Client: The target is a bacterial biotin/lipoyl-binding carrier protein: MARVQVKAELTGNLWKIVVEEGQPVGADETLMILESMKMEIPVNAPQAGRVTKIHVREGQTVQEGQLLAEVD

The starting nanobody, numbered sequentially along its chain, is: EVQLVESGGGLVQAGGSLRLSCAASGFTDDLIMYGWYRQAPGKQRVVVASIFSSGSTTYPDSVKGRFTISRDNAKNTVYLQMNSLKPEDTAVYYCAKIGELEGRVTRHWGQGTQVTVSS

Folding the sequences together gives this model.
């Protein structure tokens, strides 16, 4: 199983989640958007697959390195 | 009636340039982002450019440096400037809008415009 973990590249606020668990996504497709210092920072799929898990919710503060989602 | 209407596709020789346009009308959702996607015959539709409500942009490595997405808010139009085109860029190109209405994410697609790059 080629499951890939998607982690936050920086500390920020989880502004929007634009996919659902179970949704097929292509490589580089935006999964969610972090806000840090008034900038929108996209979290994109590292590979094509299906979003199997979303570990965070809108409004949550996330830390650099925190697991956000899994794509399988 | 909401609409995304792509235009500007066509036939171009390798190394050439095209500019695609996507006119958005009738939307009442709040903008999250626009994207350009492409689908080659027998392949999955993949993203090639994204522009967020802030104006920030992202591109996959396969087109970075060659493609530029931009938008004109006054005209509700999104553009894709494609330079240094290669035969592998041949595809139907789609504009998409992701927005939010009443707490729900909304996603709309245009009908697509064909880009053919000959060698």
């Amino acid at each position: 199983m080629a499951r890939v973990q998607v982690k936050a590249e920086l500390t920020g606020n989880l502004w929007k989640i634009v996919v659902e668990e179970g949704q097929p996504v292509g490589a580089d497709e935006t999964l969610m958007i972090l806000e840090s210092m008034k900038m929108e920072i996209p979290v994109n799929a590292p590979q094509a697959g299906r979003v199997t898990k979303i570990h965070v919710r809108e409004g949550q503060t996330v830390q650099e390195g925190q697991l956000l989602a899994e794509v399988d | 009636e909401v609409q995304l209407v792509e235009s500007g596709g066509g036939l171009v020789q390798a190394g050439g340039s095209l500019r695609l346009s996507c006119a958005a009308s009738g939307f009442t959702d709040d903008l999250i982002m626009y994207g350009w996607y492409r689908q080659a015959p027998g392949k999955q539709r993949v993203v090639v450019a994204s522009i967020f409500s802030s104006g920030s942009t992202t591109y996959p490595d396969s087109v970075k440096g060659r493609f530029t997405i931009s938008r004109d808010n006054a005209k509700n139009t999104v553009y894709l400037q494609m330079n240094s085109l290669k035969p592998e860029d041949t595809a139907v190109y789609y504009c998409a809008k992701i927005g939010e209405l009443e707490g729900r994410v909304t996603r709309h697609w245009g009908q697509g415009t064909q880009v053919t790059v000959s060698s």

Consultant: All the structures and binding outcomes here are computed predictions rather than measurements.

Client: If the binder carries proline in place of Ser56, in CDR2, does its binding get stronger?

Consultant: No, predicted binding stays about the same. Serine only grazes the target's Glu40, and proline does likewise, so little changes at the interface. The starting design remains our template, the best so far, on which each swap is made.

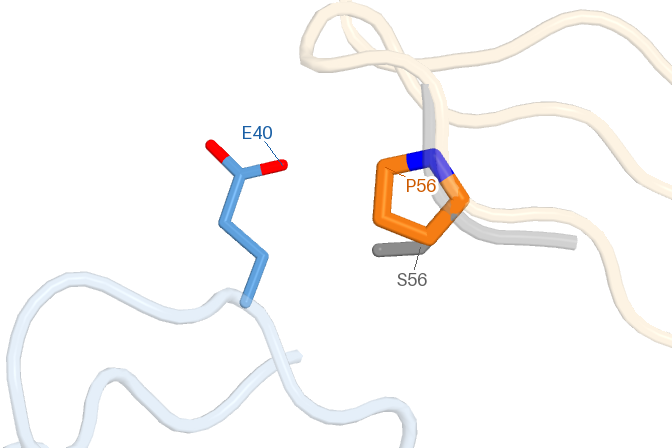
Proline in place of Ser56 beside target Glu40, with the old side chain gray, the new one orange and the target blue. Dashes in these pictures mark polar contacts in a single prediction; the discussion ignores those that don't recur across predictions.

Client: Should I expect proline in place of Ile98, in CDR3, to boost binding?

Consultant: No, expect a steep decline. Ile98 rests against the target's Val18, a match between two hydrophobic side chains. The proline design has no reliably predicted placement on the target, so its contacts are unknown. Proline restricts the backbone and lacks an amide hydrogen, so it may distort the base of CDR3 as well as remove that packing.

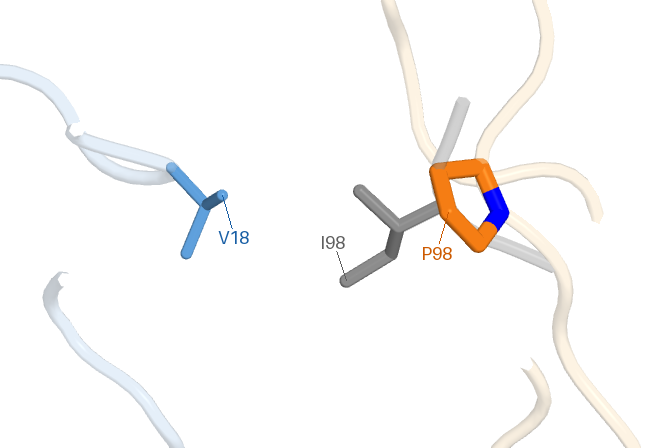
Proline in place of Ile98, laid onto the template's pose, with target Val18.

Client: Does the design with threonine in place of Met33, in CDR1, show enhanced affinity over the template?

Consultant: No, its predicted affinity is diminished. The long, flexible methionine reaches Thr30 in a target loop, whereas threonine makes no lasting contact. It is probably too short to span the gap.

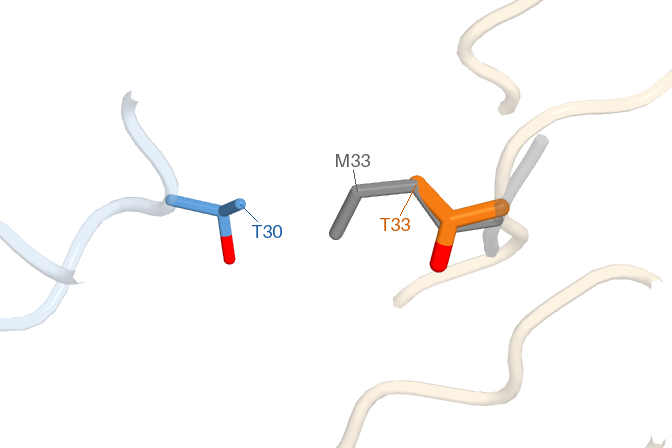
Threonine in place of Met33, with target Thr30.

Client: Could you tell me whether alanine in place of Glu100, in CDR3, gives the target a stronger partner?

Consultant: No, it is predicted to give an equivalent one, so the template stays. Glu100 lies against the target's Lys16 and forms a salt bridge with it, but also sits near the target's negatively charged Glu58. Alanine keeps none of these contacts. Losing an attraction and a repulsion together may roughly cancel out.

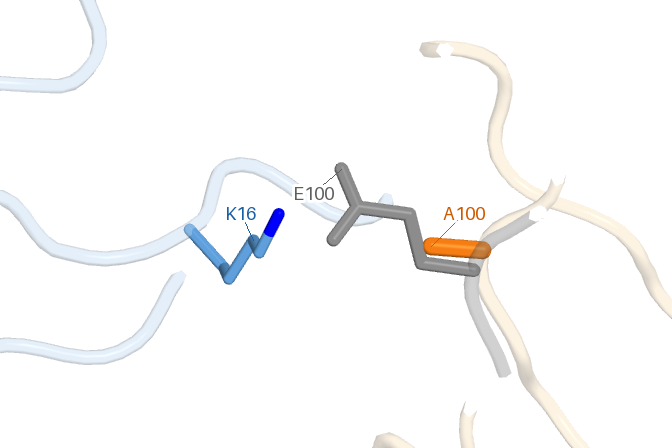
Alanine in place of Glu100, with target Lys16.

Client: With leucine in place of Thr58, in CDR2, would binding get stronger?

Consultant: No, it is predicted to weaken. Thr58 skims the target's Pro42 and Asn44. Leucine settles against Pro42, but the binder's Ser53 loses its hydrogen bond to target Glu40, and the binder's Ser54 stops packing there. The bulkier side chain may nudge CDR2 out of position, costing more than it adds.

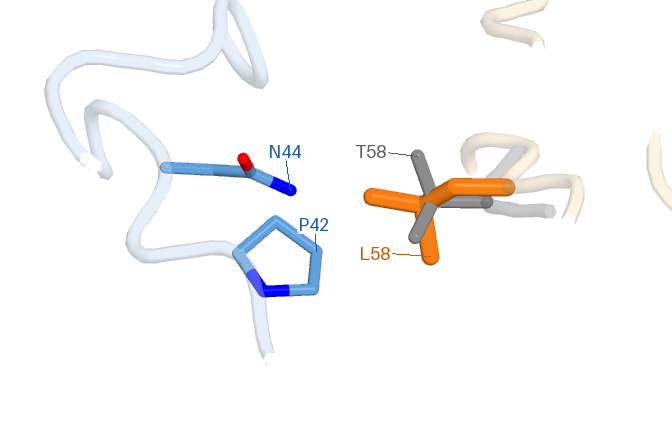
Leucine in place of Thr58, with target Pro42 and Asn44.

Client: Is a boost likely from proline in place of Ser50, also in CDR2?

Consultant: No, expect a decline. Ser50 has no persistent contact with the target, and proline only brushes the target's Thr30, so the contacts don't explain the drop. Proline may strain the backbone leading into the loop.

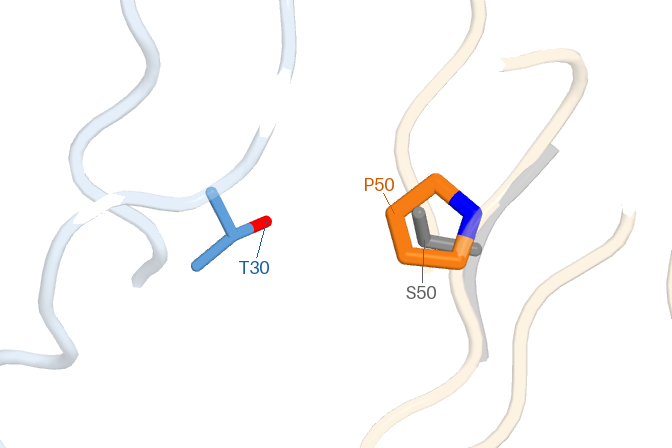
Proline in place of Ser50, with target Thr30.

Client: Does threonine in place of Ser56 enhance affinity over the template?

Consultant: Yes, computed affinity is enhanced, and this design becomes the template. Threonine, like serine, makes only glancing contact with the target's Glu40. Elsewhere, the binder's framework Tyr37 now leans on the target's Glu29. The branched threonine might steady CDR2 and subtly alter how the binder sits, but its own contacts offer no clear reason.

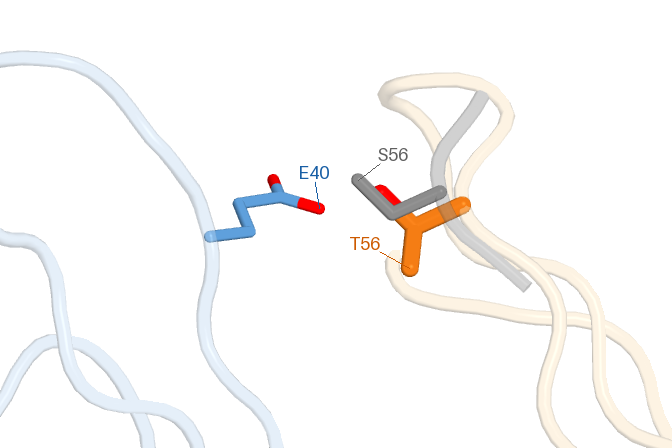
Threonine in place of Ser56, with target Glu40.

Client: With Thr56 now in the binder, does leucine in place of Thr58 give the target a stronger partner?

Consultant: No, the prediction is again a weaker one. Leucine still trades light contact with the target's Pro42 and Asn44 for packing against Pro42. This time the binder's framework Pro60 loses its contact with target Asp28. On both templates a local gain comes with a loss elsewhere, which suggests that leucine fits only if the binder shifts.

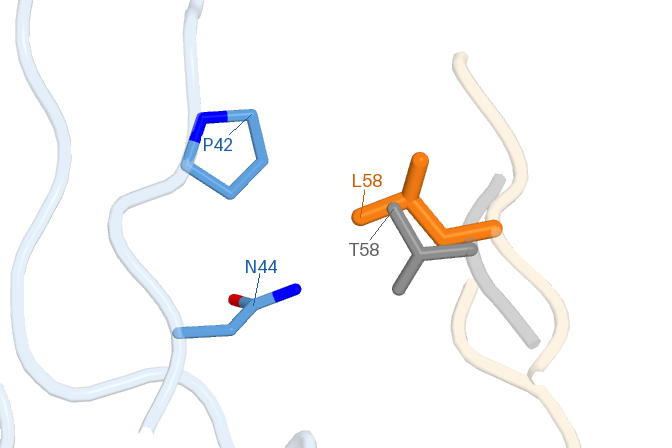
Leucine in place of Thr58, alongside target Pro42 and Asn44.

Client: If the binder has threonine in place of Arg107, in CDR3, does it bind more strongly?

Consultant: No, modelled binding weakens instead. Arg107 donates a hydrogen bond to the backbone of the target's Val18, while threonine holds no stable contact. Threonine can form hydrogen bonds too, but it probably lacks the reach to get to this loop.

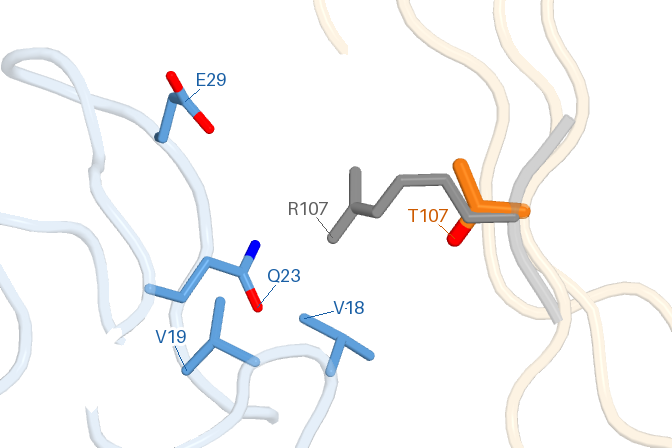
Threonine in place of Arg107, with target Val18, Val19, Gln23 and Glu29.

Client: Should I expect leucine in place of Glu100 to improve binding?

Consultant: No, expect it to fall. Leucine still lies along the target's Lys16, but both the salt bridge and the like charge near target Glu58 are gone. Alanine gives those up too without a penalty, so the missing salt bridge cannot be the whole reason. A larger hydrophobic group may shield the lysine from water while offering no countercharge.

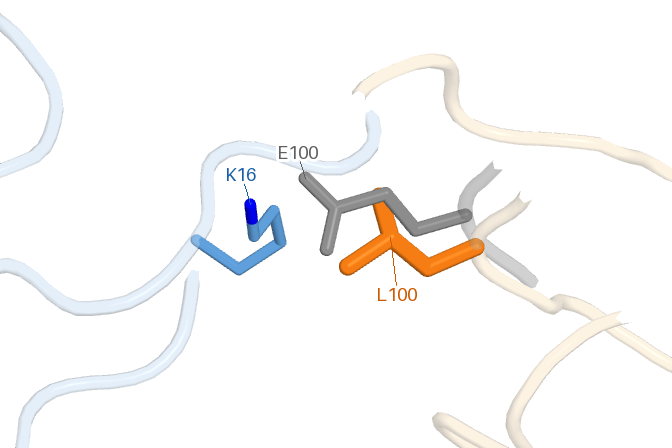
Leucine in place of Glu100, with target Lys16.

Client: Does the design with arginine in place of Val105, in CDR3, have higher affinity than the template?

Consultant: No, its predicted affinity is lower. Valine sits against the target's Val18. Arginine instead makes a hydrogen bond to the backbone of target Ile17 and a salt bridge with target Glu58, while bringing positive charge close to target Lys16. The binder's Glu100 is no longer near Glu58, but its Ile32 also loses contact with Val18. The lost hydrophobic packing and the new repulsion seem to outweigh the polar gains.

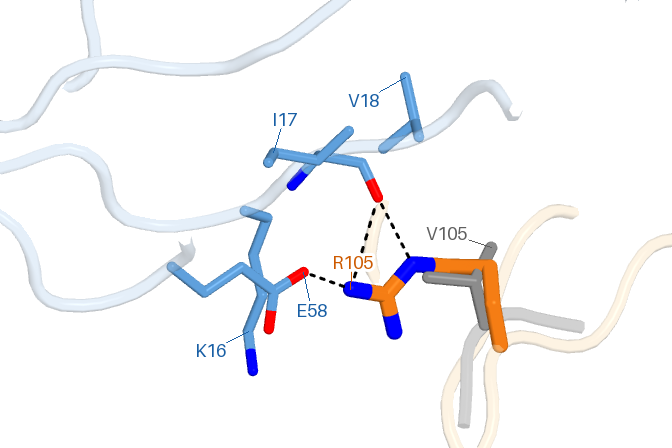
Arginine in place of Val105, with target Lys16, Ile17, Val18 and Glu58.

Client: Can you say whether isoleucine in place of Glu100 makes a stronger partner for the target?

Consultant: No, it makes a weaker one in the predictions. Like leucine, isoleucine keeps the packing against target Lys16 without glutamate's salt bridge or its repulsion from target Glu58. That supports the idea that a sizeable side chain beside this lysine needs to bring an opposite charge.

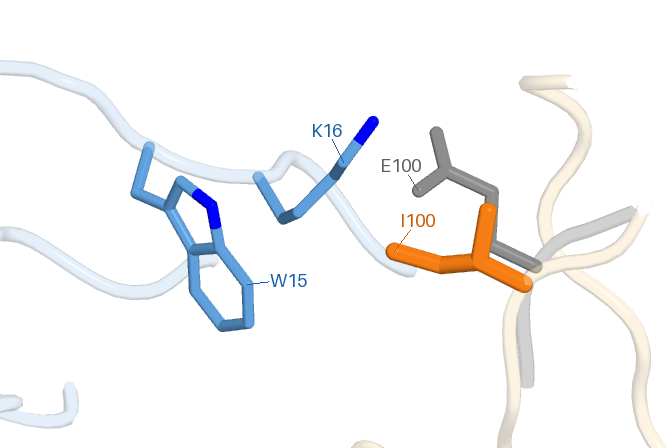
Isoleucine in place of Glu100, with target Trp15 and Lys16.

Client: Would binding get stronger with arginine in place of Ser53, in CDR2?

Consultant: Yes, it is predicted to get stronger, and the swap joins Thr56 in the template. Serine makes a hydrogen bond to the target's Glu40. Arginine forms a salt bridge there and also lies against the target's Trp15, while the binder's Ser54 gains a backbone hydrogen bond to Glu40. Arginine's length and flat, charged tip plausibly suit a site with both an aromatic ring and an acid.

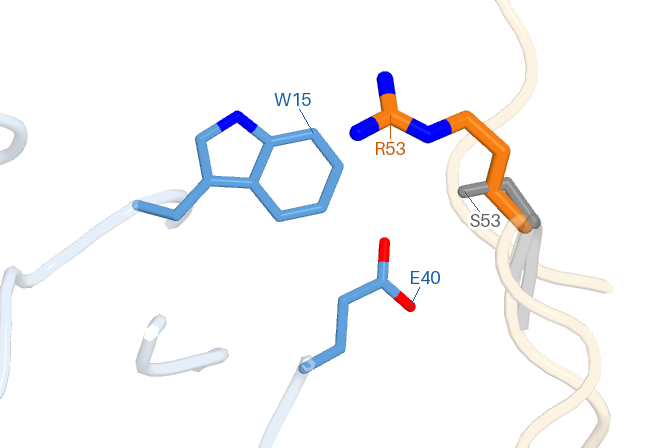
Arginine in place of Ser53, with target Trp15 and Glu40.

Client: Can I expect a boost from isoleucine in place of Arg107?

Consultant: No, expect a large decline. The hydrogen bond to the backbone of target Val18 disappears, and isoleucine finds no lasting contact in return. Both shorter, branched replacements fare badly here, pointing to a need for a long hydrogen bond donor. The contacts don't show why this drop is larger than with threonine, and the templates differ too.

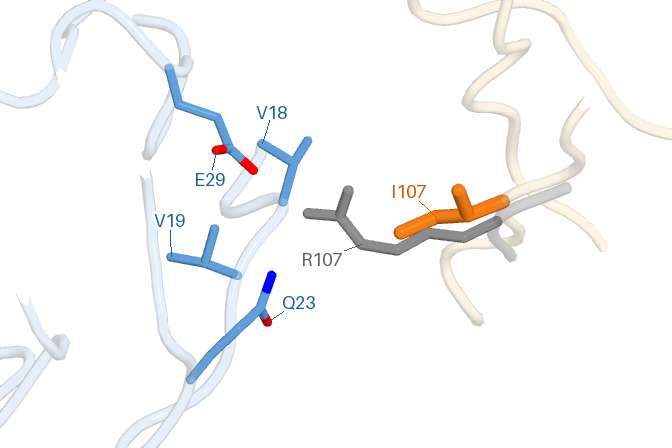
Isoleucine in place of Arg107, with target Val18, Val19, Gln23 and Glu29.

Client: Is affinity enhanced over the template with tyrosine in place of Phe52, in CDR2?

Consultant: Yes, modelled affinity is enhanced, and this design is the new template. Phenylalanine nestles against the target's Thr30, Ile33 and Pro42. Tyrosine preserves that packing and adds hydrogen bonds to target Thr30 and Asn44. Its hydroxyl appears to satisfy the polar rim of a patch that the ring already fits.

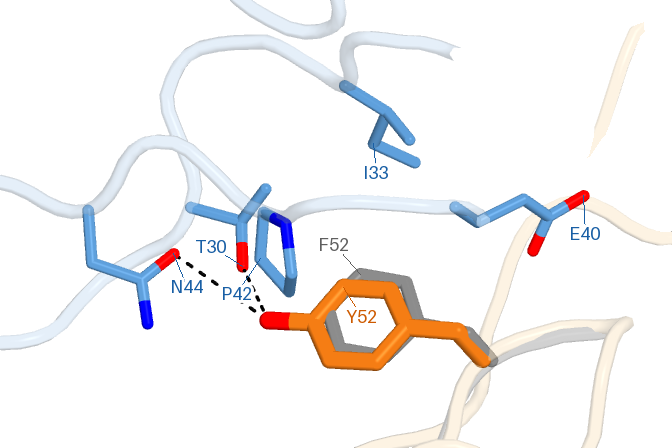
Tyrosine in place of Phe52, with target Thr30, Ile33, Glu40, Pro42 and Asn44.

Client: Does the target get a stronger partner with leucine in place of Ser54, in CDR2?

Consultant: Yes, a stronger partner is predicted, and the swap is kept. Leucine gives up serine's side-chain hydrogen bond to target Glu40 but retains the backbone bond and the packing. The binder's Thr56 now presses against Glu40 and forms both backbone and side-chain hydrogen bonds with it, while the binder's Arg53 loses its salt bridge. The benefit may come from the loop resettling around Glu40, with Thr56 taking over serine's polar role.

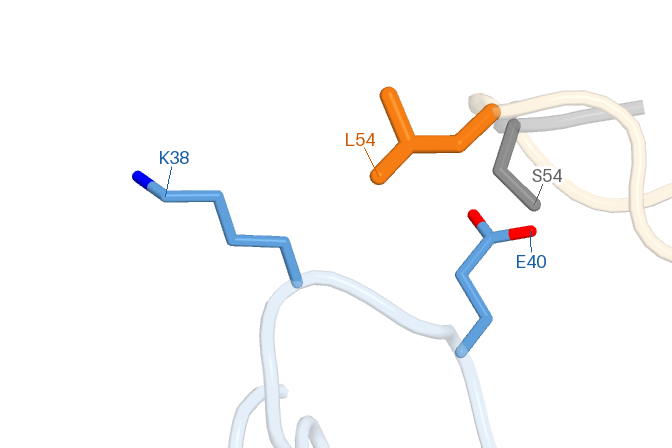
Leucine in place of Ser54, with target Lys38 and Glu40.

Client: Which design ranks best overall?

Consultant: The one with tyrosine in place of Phe52, arginine in place of Ser53, leucine in place of Ser54 and threonine in place of Ser56, all in CDR2. It is predicted to bind far better than the starting design, and its interface is modelled with confidence.

Its sequence is: EVQLVESGGGLVQAGGSLRLSCAASGFTDDLIMYGWYRQAPGKQRVVVASIYRLGTTTYPDSVKGRFTISRDNAKNTVYLQMNSLKPEDTAVYYCAKIGELEGRVTRHWGQGTQVTVSS

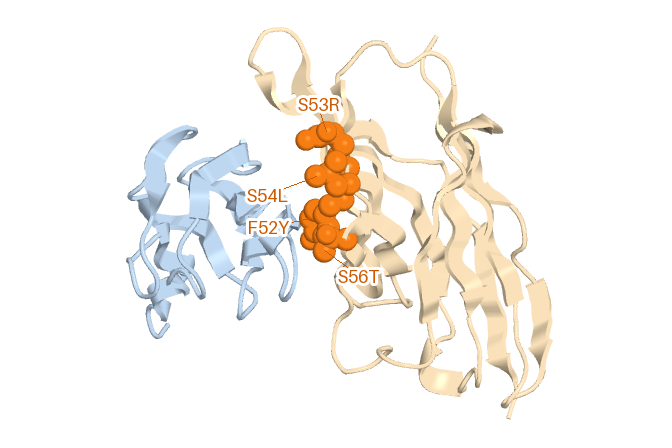
The whole final complex, with the target pale blue, the binder pale orange and the side chains that differ from the start as orange spheres.

Client: What does this target want from a binder?

Consultant: The predictions favor a CDR2 fitted closely to the target's strand residues Glu40, Pro42 and Asn44. On the binder, that means an aromatic ring with a hydroxyl at 52 and an arginine at 53 that reaches target Trp15. Leucine at 54 and threonine at 56 both engage Glu40, and a small polar threonine at 58 meets Pro42 and Asn44.

They also favor hydrophobic cover for target Val18, which the binder's Ile32, Ile98 and, in an earlier template, Val105 supply, with the long Arg107 bonding to that residue's backbone. Position 33 does better with methionine's reach to target Thr30. Position 100, beside target Lys16, accepts glutamate or alanine. The binder's framework Tyr37, Val47 and Pro60 line the target's Asp28 and Glu29, though no swap tests them.

The predictions argue against proline at 50 or 98, shorter branched residues at 33 or 107, leucine at 58, bulky hydrophobic residues at 100 and arginine at 105. Added contacts tend to be favored when the existing packing survives, and disfavored when they displace it.